Nanobody design against a bacterial YHS domain protein

The site on this bacterial YHS domain protein poses a problem of mixed chemistry. It is largely a helical face where alanines and an isoleucine lie among glutamates and arginines. Alanine offers only a methyl group to grip, and a binder must reach it without stranding the charges nearby.

Target sequence: MSVSLSRRQILLGAAALSVLPNVALAKDAIFTARRGRLPVGDHFAIRGYDPVAYFDGAAMAGDDAITAEWNGVLWSFSSEANRARFIAEPEAFAPQYGGYCAWAVAQGYTAPIDPEAWRVVDNRLYLNANRSVQQRWEADIPGFIARANENWPGVLN

Starting nanobody: QVQLQESGGGLVQPGGSLRLSCIASGRTFSIDFYGWFRQVPGKERTFVSGILTESGNTYYVNSVKGRFTISRDRAKNTVYLQMNSLKPEDTAVYYCAAVDLESQRVYWGQGTQVTVSS

Computed backbone of the complex, before any changes:
């Protein structure tokens, strides 16, 4: 367990100042990135893709004018109706494992994703790092989901 | 503050029709979107249909397109879901939701049961 420090150190006596445990910083609970390769713009969940559109069968980039904040990050949508649907039930549409690569979480680590490498399984959205990883993941979807569920959210520490 | 009251549920045979109503009261001027959602016991609530209040644009999940129609009577502050050609798979508790997009607040009704069985 390696995580970050707190202020309690100041209340210790002189001999004890050196012995606070090292605390590793937890990774962000939700993966975010700028859309595209442009050097400008806000960071979004799913690299700016619409989380709701996947449940209608399409990977769609969101519109910068149609956004919402949830769980401390920005989400972008391809329509006002999709924004409203997300606001009504955000956990129904948010990707599993904070939007990190599902295959990577099954292996015990986090990795970024390609919004085009996706699948909805039992009404849950899964994302993967790229198409090659997606194909690997699809070779044993139930097994990788079960493994990732065991590692999440502990893998963030 | 917005309150929603659904009505119009009931028992119907396959192929039958029902019309659900959702009466909105309170500070409804801020509501941008009304939606119908449904929930089968032991499963998550899912989106069925919605309407944007400004444009009047309507939205449907694929499984209900052509069978269900959402509409709104602004004078009565009422949203309707006309459900035709009902199937056993449509059996659920139906909820009305109102969404204020600016504040990101959502308001829910108590639900009305729809049962489709022979």
């Amino acid at each position: 367990m390696s995580v970050s420090l707190s202020r309690r150190q100041i209340l210790l006596g002189a001999a004890a100042l050196s012995v606070l445990p090292n605390v590793a910083l937890a990774k962000d609970a939700i993966f975010t990135a700028r859309r595209g390769r442009l050097p400008v713009g806000d960071h979004f969940a799913i690299r700016g893709y619409d989380p709701v559109a996947y449940f209608d069968g399409a990977a769609m980039a969101g519109d910068d004018a149609i956004t919402a904040e949830w769980n401390g990050v920005l989400w972008s949508f391809s329509s006002e109706a999709n924004r409203a649907r997300f606001i009504a039930e955000p956990e129904a549409f948010a990707p599993q494992y904070g939007g990190y690569c599902a295959w990577a979480v099954a292996q015990g680590y986090t990795a970024p994703i390609d919004p085009e490498a996706w699948r909805v399984v039992d009404n849950r959205l899964y994302l993967n790092a790229n198409r090659s990883v997606q194909q690997r993941w699809e070779a044993d979807i139930p097994g990788f989901i079960a493994r990732a569920n065991e590692n999440w959210p502990g893998v963030l520490n | 503050q917005v309150q929603l009251q659904e009505s119009g549920g009931g028992l119907v045979q396959p192929g039958g029709s029902l019309r659900l109503s959702c009466i909105a009261s309170g500070r409804t001027f801020s509501i941008d979107f009304y939606g119908w959602f449904r929930q089968v016991p032991g499963k998550e609530r899912t989106f069925v249909s919605g309407i944007l209040t400004e444009s009047g644009n309507t939205y449907y999940v694929n499984s209900v397109k052509g069978r269900f129609t959402i509409s709104r009577d602004r004078a009565k502050n009422t949203v309707y879901l006309q459900m035709n050609s009902l199937k056993p798979e449509d059996t659920a508790v139906y909820y009305c939701a109102a969404v204020d997009l600016e504040s990101q607040r959502v308001y829910w009704g108590q639900g009305t049961q729809v049962t489709v069985s022979s």

The structures and the direction of every change in binding are computed predictions, unconfirmed by measurement. Residues are numbered sequentially along each chain, not by an antibody scheme. Every edit is to the nanobody and is made on the running best, initially the starting design.

Mutant 1. Phe33Trp enlarges a CDR1 ring that rests on the target's Ala81 and Ala84, while Tyr59Ile replaces a CDR2 ring that also touches Ala81. The mutant is predicted to bind more weakly. It has no reliable pose from which to read contacts. Both edits reshape the cover over Ala81, and either could be responsible.

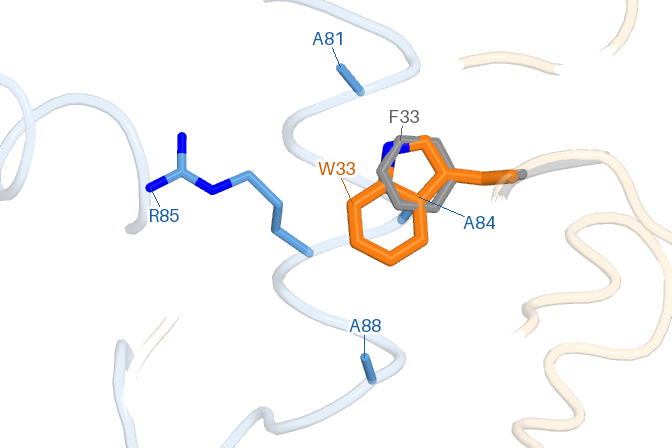
Phe33Trp near target Ala81, Ala84, Arg85 and Ala88, with the old side chain gray, the new one orange and target residues blue. The close-ups each come from a single predicted structure, whose polar contacts are dashed; the description keeps to bonds found in a majority of the models.

Mutant 2. Phe33Asp puts a short acid in place of the ring over the target's Ala81 and Ala84. Predicted binding is far weaker, and the placement of the nanobody becomes uncertain. A carboxylate is costly to strip of water, and alanine methyl groups would probably offer it nothing in return.

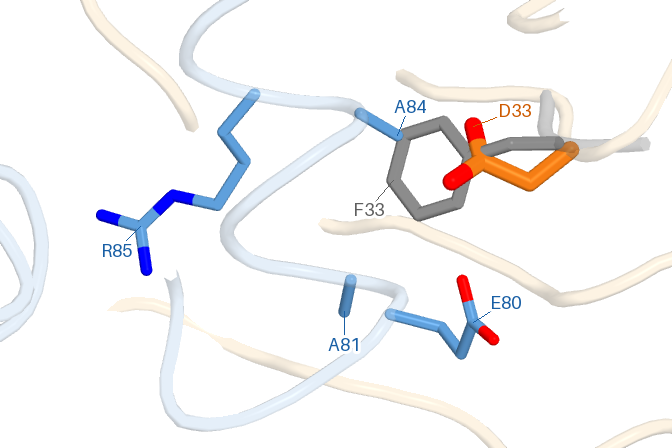
Phe33Asp overlaid on the earlier pose, near target Glu80, Ala81, Ala84 and Arg85.

Mutant 3. Tyr59Leu exchanges the phenol beside the target's Ala81 for a branched hydrocarbon. This mutant is predicted to bind more weakly, with no dependable pose. Hydrophobicity alone seems insufficient here, so tyrosine's reach, flat face or hydroxyl may matter.

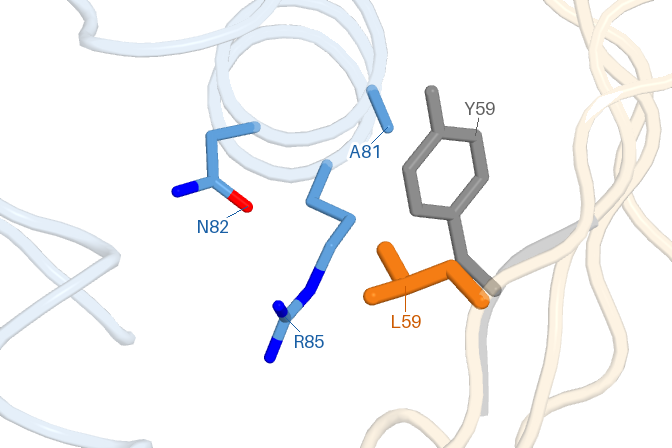
Tyr59Leu near target Ala81, Asn82 and Arg85.

Mutant 4. Phe33Ile and Tyr59Thr substitute smaller, beta-branched side chains for the rings that meet the target's Ala81 and, in Phe33's case, Ala84. The pair is predicted to bind much more weakly. No clear pose emerges. Shorter side chains may fail to reach the low alanine surface, though their separate effects are unknown.

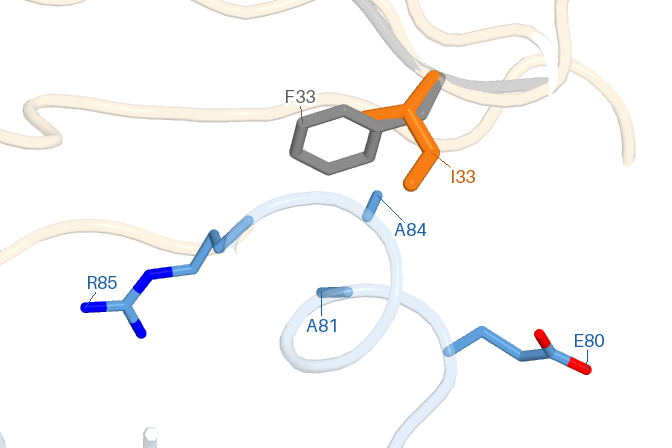
Phe33Ile overlaid on the earlier pose, near target Glu80, Ala81, Ala84 and Arg85.

Mutant 5. Phe33Asp again places an acid at the target's Ala81 and Ala84, and Leu101Phe enlarges a CDR3 residue lying against target Arg83 and Ala84. The prediction is for far weaker binding, without a settled pose. The aspartate causes a large loss by itself, so this shows only that phenylalanine at 101 does not rescue it.

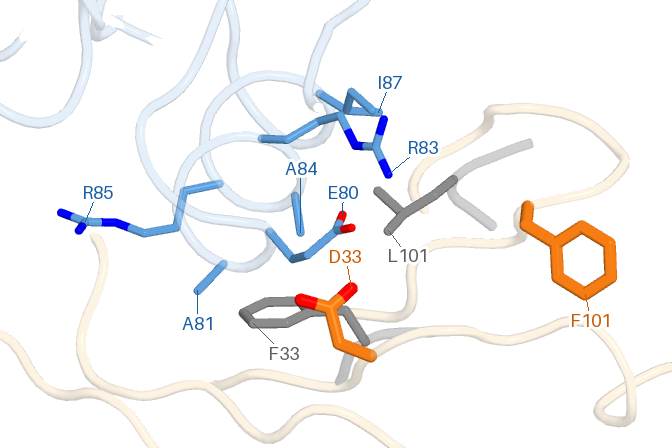
Phe33Asp and Leu101Phe overlaid on the earlier pose, near target Glu80, Ala81, Arg83, Ala84, Arg85 and Ile87.

Mutant 6. Phe33Gln offers the target's Ala81 and Ala84 a neutral, flexible amide instead of a ring. It is predicted to bind far more weakly and cannot be placed with confidence. Aspartate's charge is therefore unlikely to be the whole explanation in mutant 2, since both edits remove a broad nonpolar face.

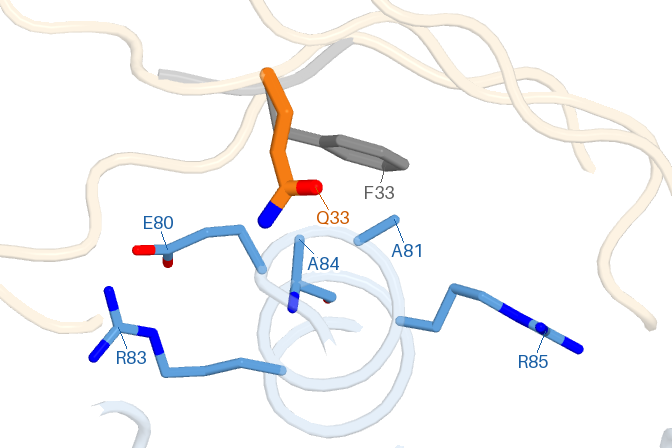
Phe33Gln overlaid on the earlier pose, near target Glu80, Ala81, Arg83, Ala84 and Arg85.

Mutant 7. Phe29Ser changes a CDR1 residue with no stable target contact, and Val99Ile lengthens a CDR3 side chain that touches the target's Ala84 and Ile87. The mutant is predicted to bind more tightly and becomes the running best, carrying both edits forward. Ser29 also makes no lasting contact, while Ile99 keeps Ala84 but loses Ile87. These contacts do not explain the gain, and neither edit can be credited alone.

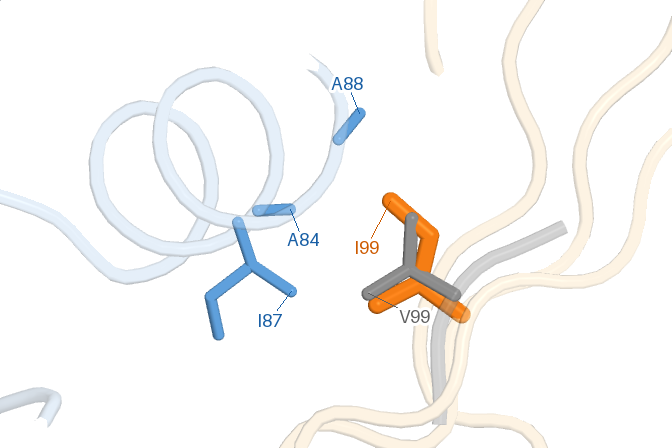
Val99Ile near target Ala84, Ile87 and Ala88.

Mutant 8. Val106Ala trims a CDR3 residue that, in the running best, touches the target's Ile87 and Ala88. Predicted binding is about the same, so the edit is not kept. Ala106 holds only Ala88, while the nanobody's Ile99 picks up Ile87. One neighbor apparently covers what the other gives up.

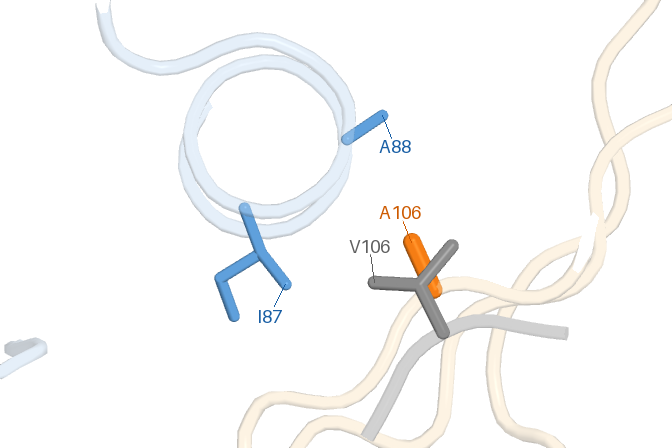
Val106Ala near target Ile87 and Ala88.

Mutant 9. Tyr59Phe removes the hydroxyl from the ring at the target's Ala81. Gln104Met replaces a CDR3 residue that touches target Ala68 and Ile87 and hydrogen-bonds to the backbone of Glu69. Together they are predicted to bind much more weakly, leaving no trustworthy pose. Methionine lacks glutamine's amide, so losing the hydrogen bond is a plausible cause, but the missing hydroxyl could also contribute.

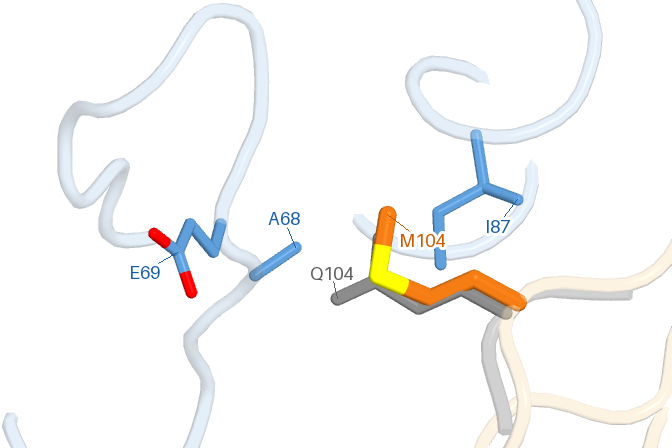
Gln104Met near target Ala68, Glu69 and Ile87.

Mutant 10. Phe33Lys and Tyr59Ala replace the rings over the target's Ala81, with Phe33 also covering Ala84. Leu101Ile alters the residue at target Arg83 and Ala84, and Val106Ile the one at Ile87 and Ala88. This combination is predicted to bind far more weakly, and its pose is unresolved. Losing both rings would fit the earlier results, leaving the isoleucines impossible to judge.

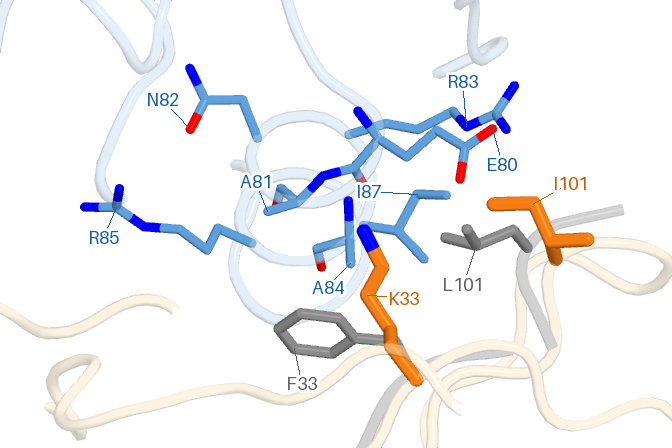
Phe33Lys and Leu101Ile overlaid on the earlier pose, near target Glu80 through Arg85 and Ile87.

Mutant 11. Ile99Ser puts a small polar group at the target's Ala84. Gln104Lys puts a charge where glutamine meets target Ala68, Ile87 and the Glu69 backbone. Much weaker binding is predicted, with no credible pose. Serine probably gives up nonpolar packing, and lysine may not reproduce the amide's hydrogen-bond geometry. Either could account for the loss.

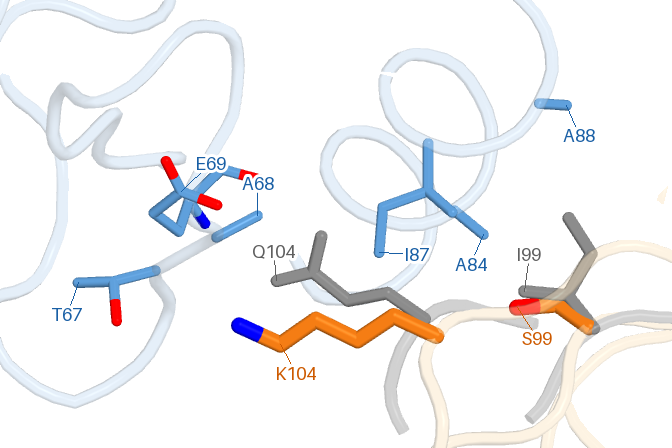
Gln104Lys and Ile99Ser overlaid on the earlier pose, near target Thr67, Ala68, Glu69, Ala84, Ile87 and Ala88.

Mutant 12. Leu101Pro introduces a rigid ring where leucine lies against the target's Arg83 and Ala84. The mutant is predicted to bind far more weakly, and its position on the target is unclear. Proline restricts the backbone and removes its amide hydrogen, which may distort CDR3 and displace neighboring contacts.

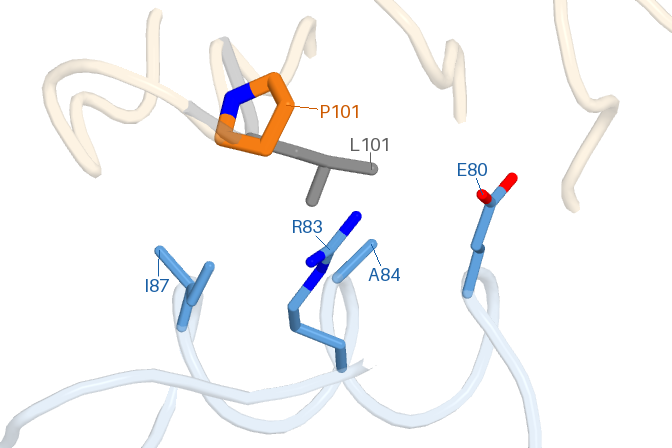
Leu101Pro near target Glu80, Arg83, Ala84 and Ile87.

Mutant 13. Leu101Glu brings an acid to the same spot by the target's Arg83 and Ala84. It is predicted to bind much more weakly. No reliable pose supports a salt bridge to the arginine. The carboxylate may instead be partly buried against the helix or repelled by target Glu80.

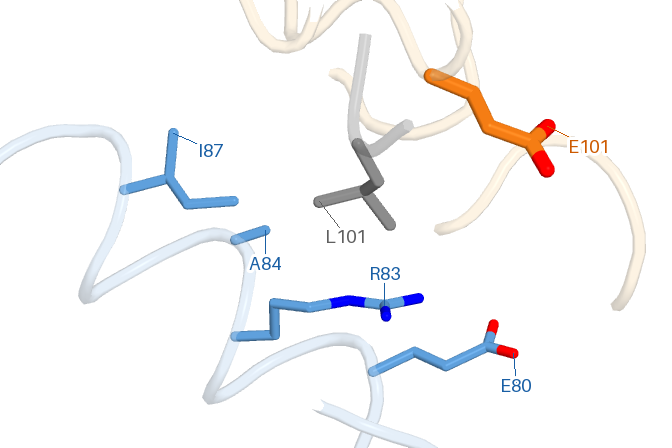
Leu101Glu overlaid on the earlier pose, near target Glu80, Arg83, Ala84 and Ile87.

Mutant 14. Leu52Tyr enlarges the CDR2 residue touching the target's Glu80, and Tyr59Thr shrinks the one touching Ala81. Predicted binding is far weaker, with no well-defined pose. A new ring at 52 does not make up for the one removed at 59, and it might add crowding of its own.

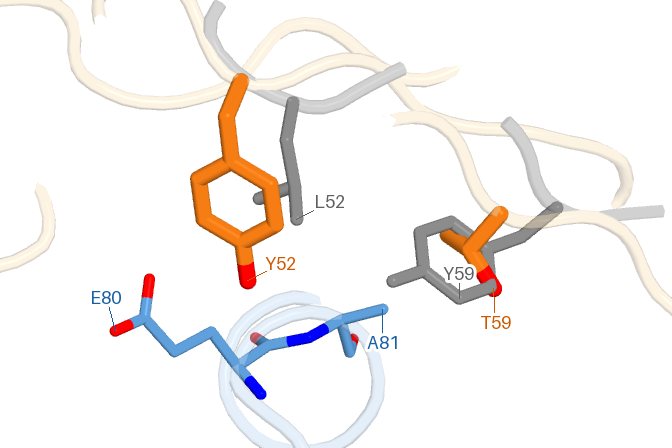
Leu52Tyr and Tyr59Thr near target Glu80 and Ala81.

Mutant 15. Glu54Ser in CDR2 and Ser103Arg in CDR3 change residues with no persistent target contact. Ile99Val restores valine at the target's Ala84, and Val106Ala trims the residue at Ile87 and Ala88. The mutant is predicted to bind more tightly, and all four edits enter the running best. Val99 touches Ala84 and Ile87, Ala106 keeps Ala88, and Ser54 and Arg103 make no steady contact. The nanobody's Phe33 gains target Arg85, while its Phe37 loses Glu89 and its Leu52 loses Glu80. A more positive nanobody might suit the site's glutamates, but the contacts give no clear explanation and no edit is isolated.

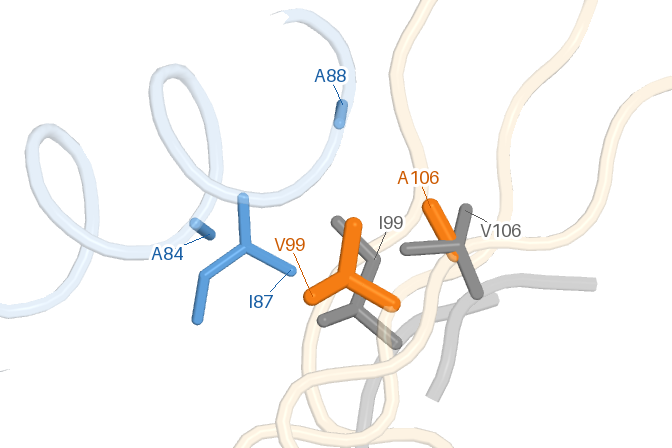
Ile99Val and Val106Ala near target Ala84, Ile87 and Ala88.

Mutant 16. Leu101Thr places a smaller side chain with a hydroxyl where leucine touches the target's Arg83 and Ala84. It is predicted to bind more tightly and becomes the running best. Thr101 keeps Arg83 and trades Ala84 for Ile87. Elsewhere, the nanobody's Phe37 and Trp108 gain contact with target Glu89, and Leu52 regains Glu80. Meanwhile Phe33 loses target Arg85, Phe37 loses Ala88 and Gln104 loses Ile87. Compact threonine may let the interface settle differently without proline's constraint or glutamate's charge.

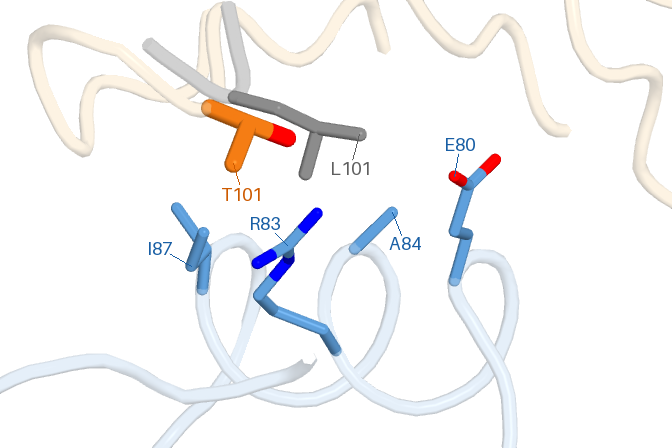
Leu101Thr near target Glu80, Arg83, Ala84 and Ile87.

Mutant 16 is the best design overall, with a confidently modelled interface, and is predicted to bind far more tightly than the start. It carries Phe29Ser, Glu54Ser, Leu101Thr, Ser103Arg and Val106Ala, with position 99 back at valine.

Final nanobody: QVQLQESGGGLVQPGGSLRLSCIASGRTSSIDFYGWFRQVPGKERTFVSGILTSSGNTYYVNSVKGRFTISRDRAKNTVYLQMNSLKPEDTAVYYCAAVDTERQRAYWGQGTQVTVSS

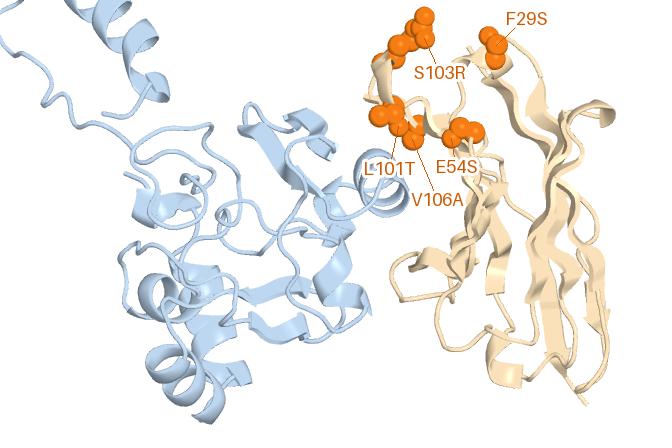
The whole final complex, with the target pale blue, the nanobody pale orange and side chains that differ from the start as orange spheres.

For this target, the predictions favor aromatic cover over the helix alanines, with the nanobody's Phe33 on Ala81 and Ala84 and its Tyr59 on Ala81. In CDR3 they favor compact side chains: valine or isoleucine at 99 against target Ala84, threonine at 101 against Arg83 and Ile87, and alanine or valine at 106 against Ala88. Gln104 supplies a hydrogen bond to the target's Glu69 backbone and appears worth keeping, although it is never changed alone.

The final model also has salt bridges from framework Glu44 to target Arg124 and from framework Arg45 to Glu89. The nanobody's Phe47 lies on target Arg85, Phe37 on Glu89, Trp108 on Ala88 and Glu89, and Leu52 on Glu80, but none of these roles is tested by a single edit. The predictions argue against aspartate or glutamine at 33, leucine at 59, and proline or glutamate at 101. More broadly, they favor keeping both rings over the alanines and leaving charged pairings to the framework.